Sequence changes in a nanobody modelled against a core-binding domain protein

The target was the core-binding (CB) domain-containing protein from Singulisphaera acidiphila.

Target sequence: MAIPILGPEFDMASSTYDPKTGKARVFFRYGGRQCNRTVKVKSARAADALCETIDQTIADLERGRLALPPDANIVTFIVSGGTVVQNTTQAASPEAVTLADLFERYRTDSPPHLEASTRKMQEIHFRRLLEVFPLKSVKAFDKAAAQEYVSRRVKQRYRGKPIQRETIAKELKTLRQAWSWIATRCQDVTPPTFVLERVMNSTRIAERPSGA

Starting nanobody sequence: EVQLVESGGGLVEAGGSLRLSCVASGLVSAIRSMAWFRQVPGQEREFVSHIRVADDRTYYADSVKGRFTISRDNAKNAMYLQMNELKPDDTAVYYCAAAYFTFDSIPDEELYGFWGQGTQVTVSS

Every structure and binding outcome here came from a computed prediction, and none was measured.

With p.Asp108Ser in CDR3 (numbering is sequential along each chain), the nanobody was predicted to rank far above the starting design. Its salt bridge and packing with target Lys120 became a hydrogen bond, while binder Phe101, Thr102 and Phe103 gained contact with target Arg127, Arg107 and Glu123, respectively. The smaller, neutral side chain may have let the loop settle better. This variant became the working design.

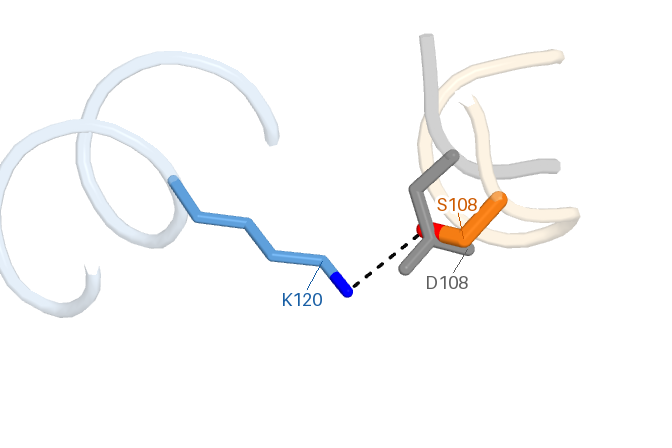
The p.Asp108Ser change beside target Lys120, with the old side chain gray, the new one orange and target residues blue. These views use one predicted model apiece and draw its polar contacts as dashes; some don't hold up in repeat predictions, and the text doesn't count them.

According to the prediction, p.Tyr100Leu/p.Ser108Ala/p.Glu110Tyr bound worse than the working design. In CDR3, Leu100 lacked tyrosine's contact with target Glu131, and both the hydrogen bond and the salt bridge to target Lys120 disappeared. The pose shifted, and a new hydrogen bond from Tyr110 to target Glu123 apparently did not compensate.

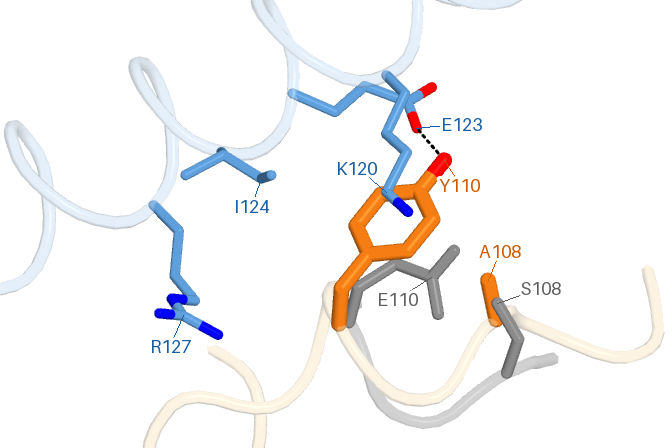
Overlay of p.Glu110Tyr/p.Ser108Ala near target Lys120, Glu123, Ile124 and Arg127.

The p.Arg52Ser/p.Tyr100Ser/p.Leu111Ser variant was modelled as a far worse binder, and could not be placed reliably. Binder Tyr100 had rested against target Leu130, Glu131 and Pro134, and Leu111 against target Glu123. Serine was probably too small to replace them, although the CDR2 change at position 52 could also have contributed.

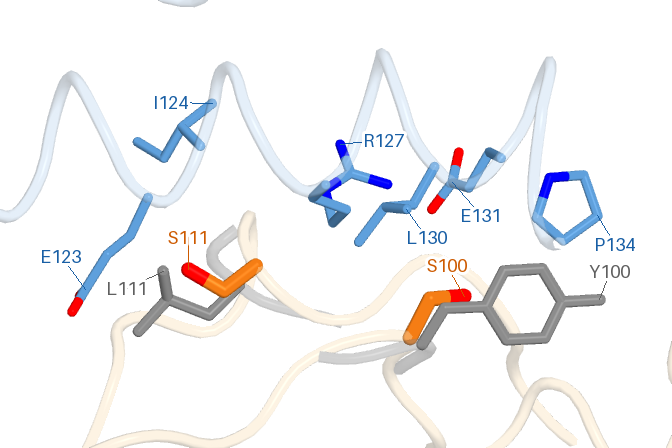
The p.Tyr100Ser/p.Leu111Ser changes on the earlier pose, near target Glu123, Leu130, Glu131 and Pro134.

Adding p.Phe101Gly/p.Thr102Asn/p.Asp104Arg was expected to weaken binding greatly. No dependable complex emerged. Glycine removed a CDR3 ring that had lain against target Glu123, Phe126, Arg127 and Leu130, while arginine reversed a charge that had paired with target Arg107. Either loss might have been decisive.

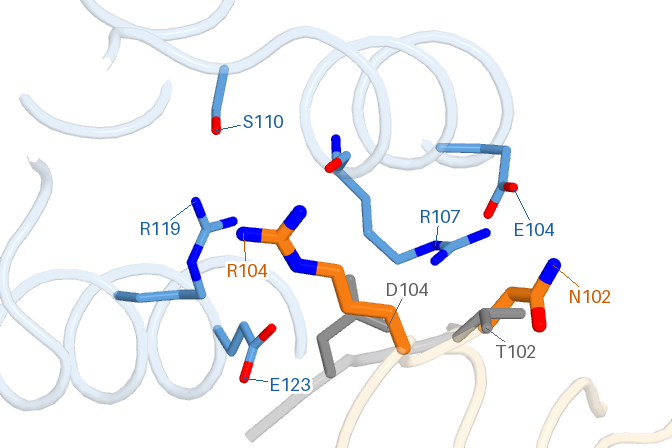
The p.Asp104Arg/p.Thr102Asn changes on the earlier pose, near target Glu104, Arg107, Arg119 and Glu123.

Introducing p.Leu111Val gave a large decline in predicted binding. Valine still touched target Glu123, but binder Asp104 lost its backbone hydrogen bond to that residue, and binder Phe101 and Thr102 lost their packing against target Arg127 and Arg107. The shorter, beta-branched side chain may have altered how this version of CDR3 sat.

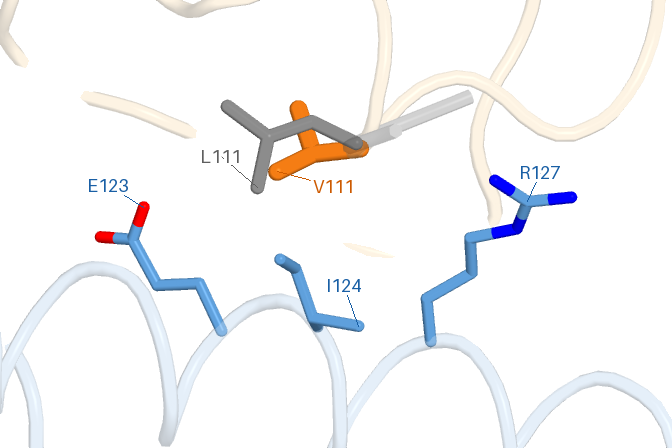
The p.Leu111Val change near target Glu123, Ile124 and Arg127.

Under p.Arg52Glu, interaction with the target was predicted to be strongly disfavoured. Binder Arg52 had been close to target Arg107, so an opposite charge might have seemed helpful, yet the variant had no credible binding pose. The earlier contacts did not explain this.

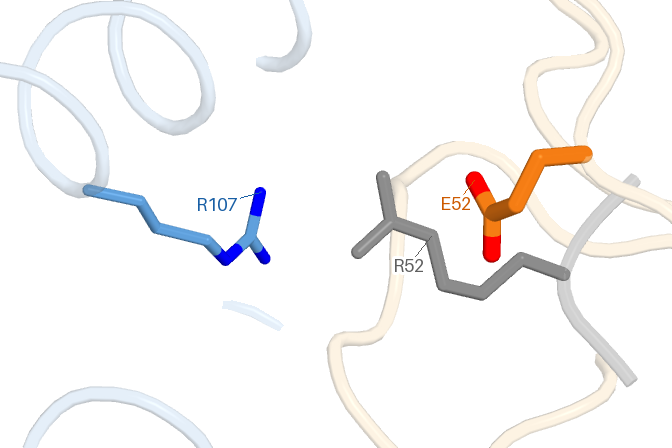
The p.Arg52Glu change near target Arg107.

With p.Tyr100Leu/p.Ser105Lys/p.Ser108Asp, the binder ranked far below the working design in predicted binding. Lys105 lost serine's hydrogen bonds to target Glu123 and its packing against target Lys120, perhaps through repulsion between the lysines. In the shifted pose, the restored Asp108 only grazed target Lys120, and Leu100 again missed target Glu131.

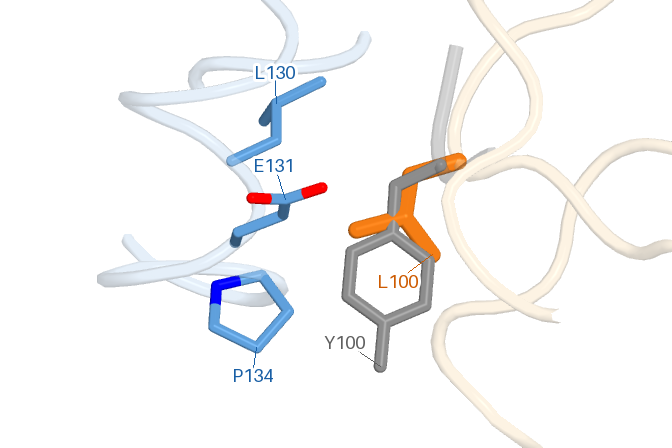
The p.Tyr100Leu change near target Leu130, Glu131 and Pro134.

According to the prediction, p.Thr102Asn bound about as well as the working design. Threonine had leaned on target Arg107, whereas asparagine only brushed target Glu104 and Arg107, suggesting that this packing was dispensable. The change was not kept.

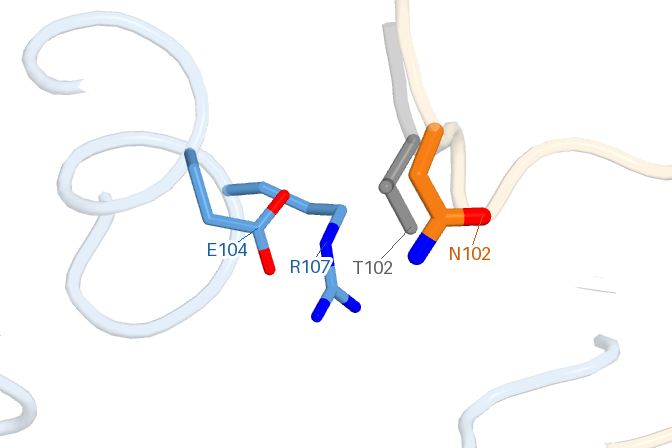
Overlay of p.Thr102Asn near target Glu104 and Arg107.

The p.Tyr100Pro/p.Leu111Gly/p.Tyr112Leu variant came out far worse in computed binding, with its placement uncertain. It removed side chains that had met the target around Leu130 and Glu123, along with binder Tyr112, which had scarcely reached target Arg127. Proline restricts a backbone and glycine loosens it, so the shape of CDR3 may also have suffered.

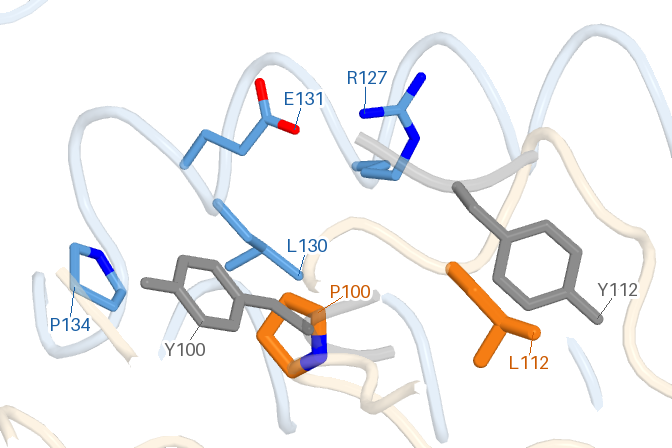
The p.Tyr100Pro/p.Tyr112Leu changes near target Arg127, Leu130, Glu131 and Pro134.

Adding p.Asp104Glu was expected to leave binding about the same. Glutamate preserved the packing and salt bridge with target Arg107 and the backbone hydrogen bond to target Glu123, so charge seemed to matter more than length. The working design retained aspartate.

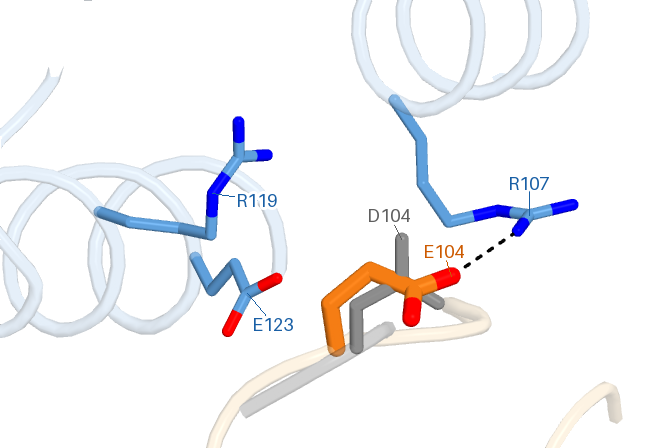
The p.Asp104Glu change near target Arg107, Arg119 and Glu123.

Introducing p.Asp55Asn improved predicted binding. Neither residue at this CDR2 position made a persistent contact with the target, so the contacts offered no explanation, although removing a negative charge might have acted indirectly. This variant became the working design.

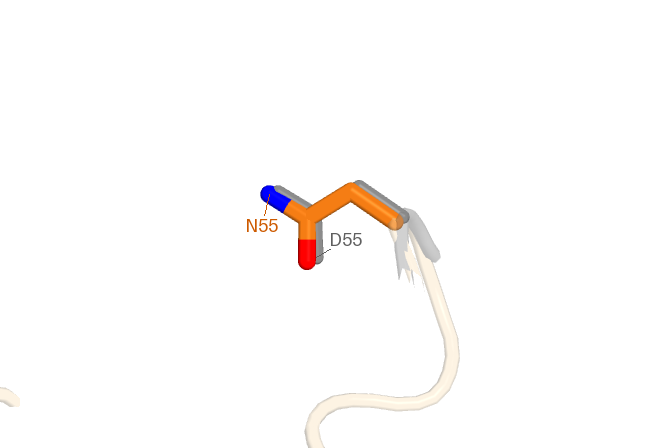
The p.Asp55Asn change, with no target residue close enough to be drawn.

Under p.Tyr100Ile/p.Asp104Thr/p.Tyr112Phe, the modelled interaction was heavily disfavoured, and no reliable pose was found. Threonine could not replace the salt bridge to target Arg107, and isoleucine lacked the flat ring that had met target Leu130 and Pro134. These likely costs could not be separated from that of losing the hydroxyl of binder Tyr112.

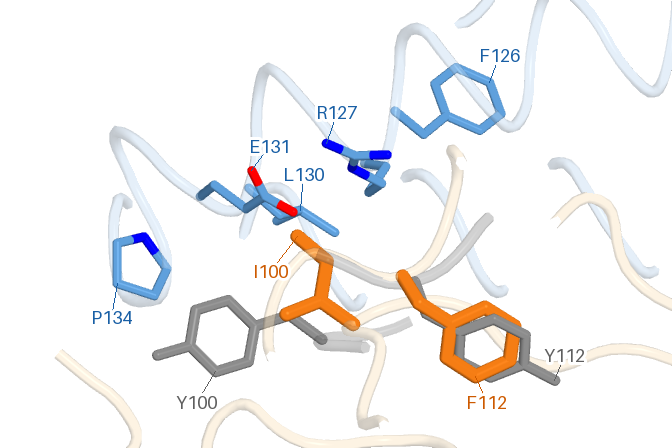
The p.Tyr100Ile/p.Tyr112Phe changes on the earlier pose, near target Phe126, Arg127, Leu130, Glu131 and Pro134.

With p.Leu111Val, now alongside Asn55, the binder was predicted to rank far below the working design. Valine again kept contact with target Glu123, but the pose moved, and binder Thr102 and Asp104 no longer packed against target Arg107. As before, the cost seemed to arise elsewhere in the loop.

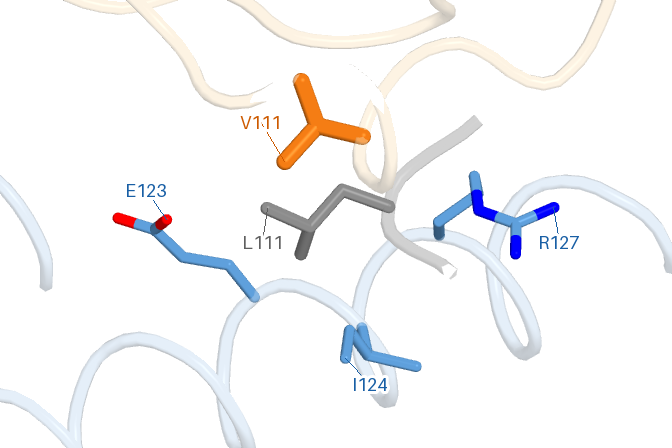
The p.Leu111Val change beside target Glu123, Ile124 and Arg127.

According to the prediction, p.Gly113Leu bound far worse than the working design. Leucine pressed against target Arg127 and Glu131, which this CDR3 glycine had hardly touched, but the binder shifted and its Asp104 lost the salt bridge to target Arg107. The added bulk probably gained local contact by displacing the loop.

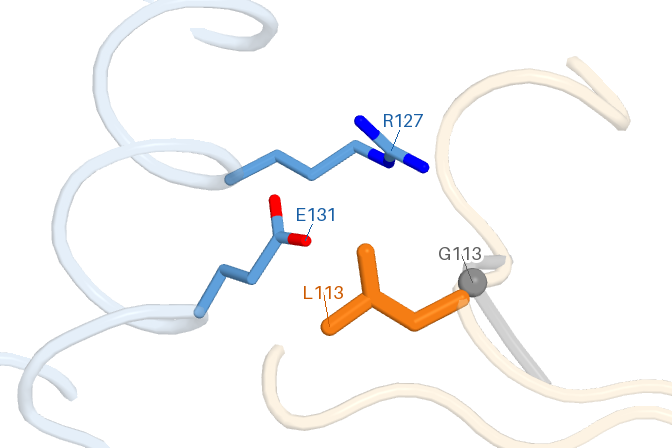
Overlay of p.Gly113Leu near target Arg127 and Glu131.

The p.Ile31Leu/p.Pro107Glu/p.Leu111Val variant was modelled as a better binder and became the working design. Binder positions 31 (CDR1) and 107 (CDR3) had no lasting target contact before or after, and Val111 still met target Glu123. Binder Asp104 gained a salt bridge to target Arg119 while approaching the like-charged Glu123, and binder Ser108 exchanged its hydrogen bond to target Lys120 for packing. Since valine alone had twice fared poorly, one or both accompanying changes presumably altered its setting, perhaps because losing proline freed the loop.

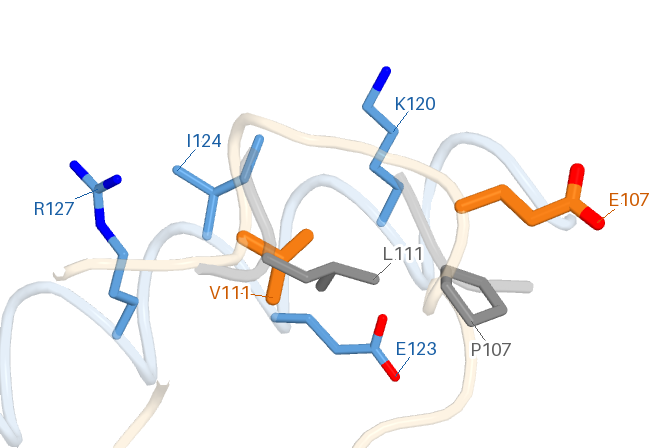
Overlay of p.Leu111Val/p.Pro107Glu near target Lys120, Glu123, Ile124 and Arg127.

Adding p.Ser29Asn made no appreciable difference to expected binding. Neither polar side chain at this CDR1 position engaged the target consistently, and serine was retained.

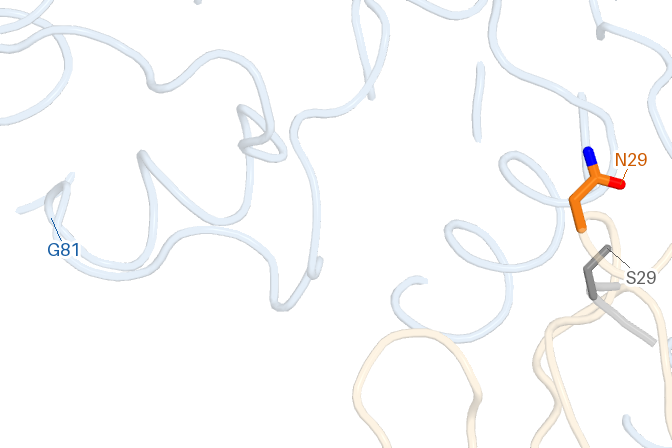
The p.Ser29Asn change with target Gly81.

Introducing p.Tyr100Phe gave essentially no shift in predicted binding. Phenylalanine lost contact with target Glu131 but stayed against the nonpolar Leu130 and Pro134, suggesting that the ring mattered more than its hydroxyl. The change was not carried forward.

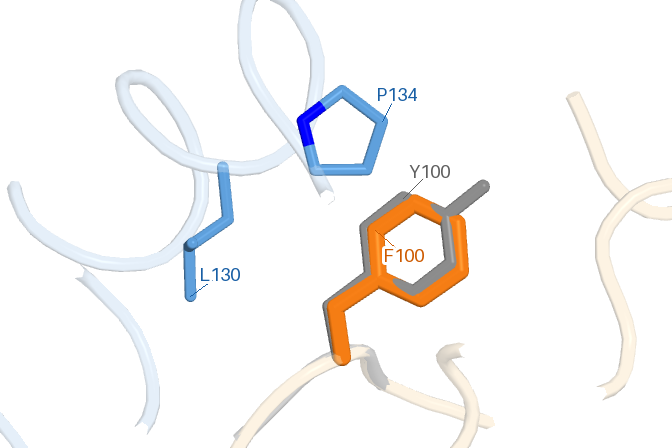
Overlay of p.Tyr100Phe near target Leu130 and Pro134.

Under p.Phe103Ile, the computed interaction was largely unaffected. Packing against target Glu123 dwindled to a marginal touch, while binder Thr102 gained a hydrogen bond to target Glu104 that may have offset the loss. Phenylalanine was kept.

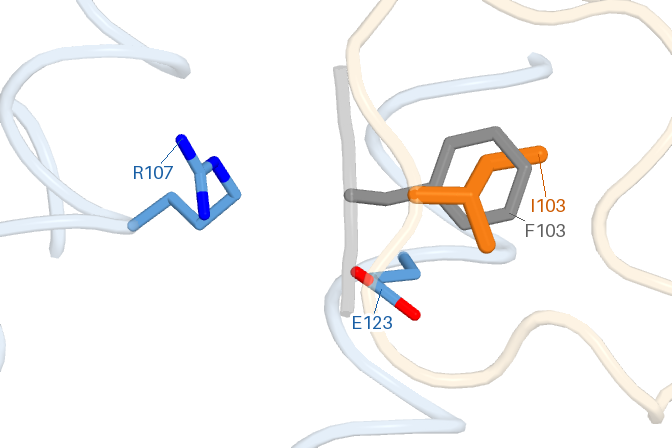
The p.Phe103Ile change near target Arg107 and Glu123.

The best design overall carried p.Ile31Leu/p.Asp55Asn/p.Pro107Glu/p.Asp108Ser/p.Leu111Val. It had a confidently modelled interface and was predicted to bind far better than the starting nanobody.

Final sequence: EVQLVESGGGLVEAGGSLRLSCVASGLVSALRSMAWFRQVPGQEREFVSHIRVANDRTYYADSVKGRFTISRDNAKNAMYLQMNELKPDDTAVYYCAAAYFTFDSIESEEVYGFWGQGTQVTVSS

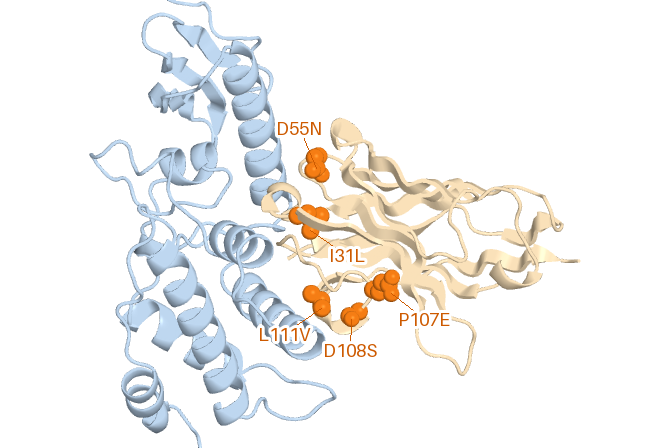
The final complex, with the target pale blue, the binder pale orange and side chains that differ from the start as orange spheres.

The predictions favoured a binder whose CDR3 combined aromatic packing with polar contacts to the target's charged helices. Binder Tyr100, replaceable by phenylalanine, and Phe101 covered the target patch around Phe126, Leu130 and Pro134. An acidic residue at binder position 104 paired with target Arg107, binder Glu110 paired with target Lys120, and small polar serines at 105 and 108 suited the surface around target Lys120 and Glu123. In CDR1, Leu27 met target Pro134 and Leu135, and Arg32 paired with target Asp101, although neither was varied. Binder positions 29, 102 and 103 tolerated the single changes tried.

The predictions argued against aspartate at binder position 108, glutamate at 52 and bulky leucine at 113. Every variant lacking a ring at 100 or 101, or an acid at 104, also fared worse, though always with other changes present. Valine at 111 was disfavoured alone and accepted only in the variant with Leu31 and Glu107, so a change in this loop was best judged together with the rest of the sequence.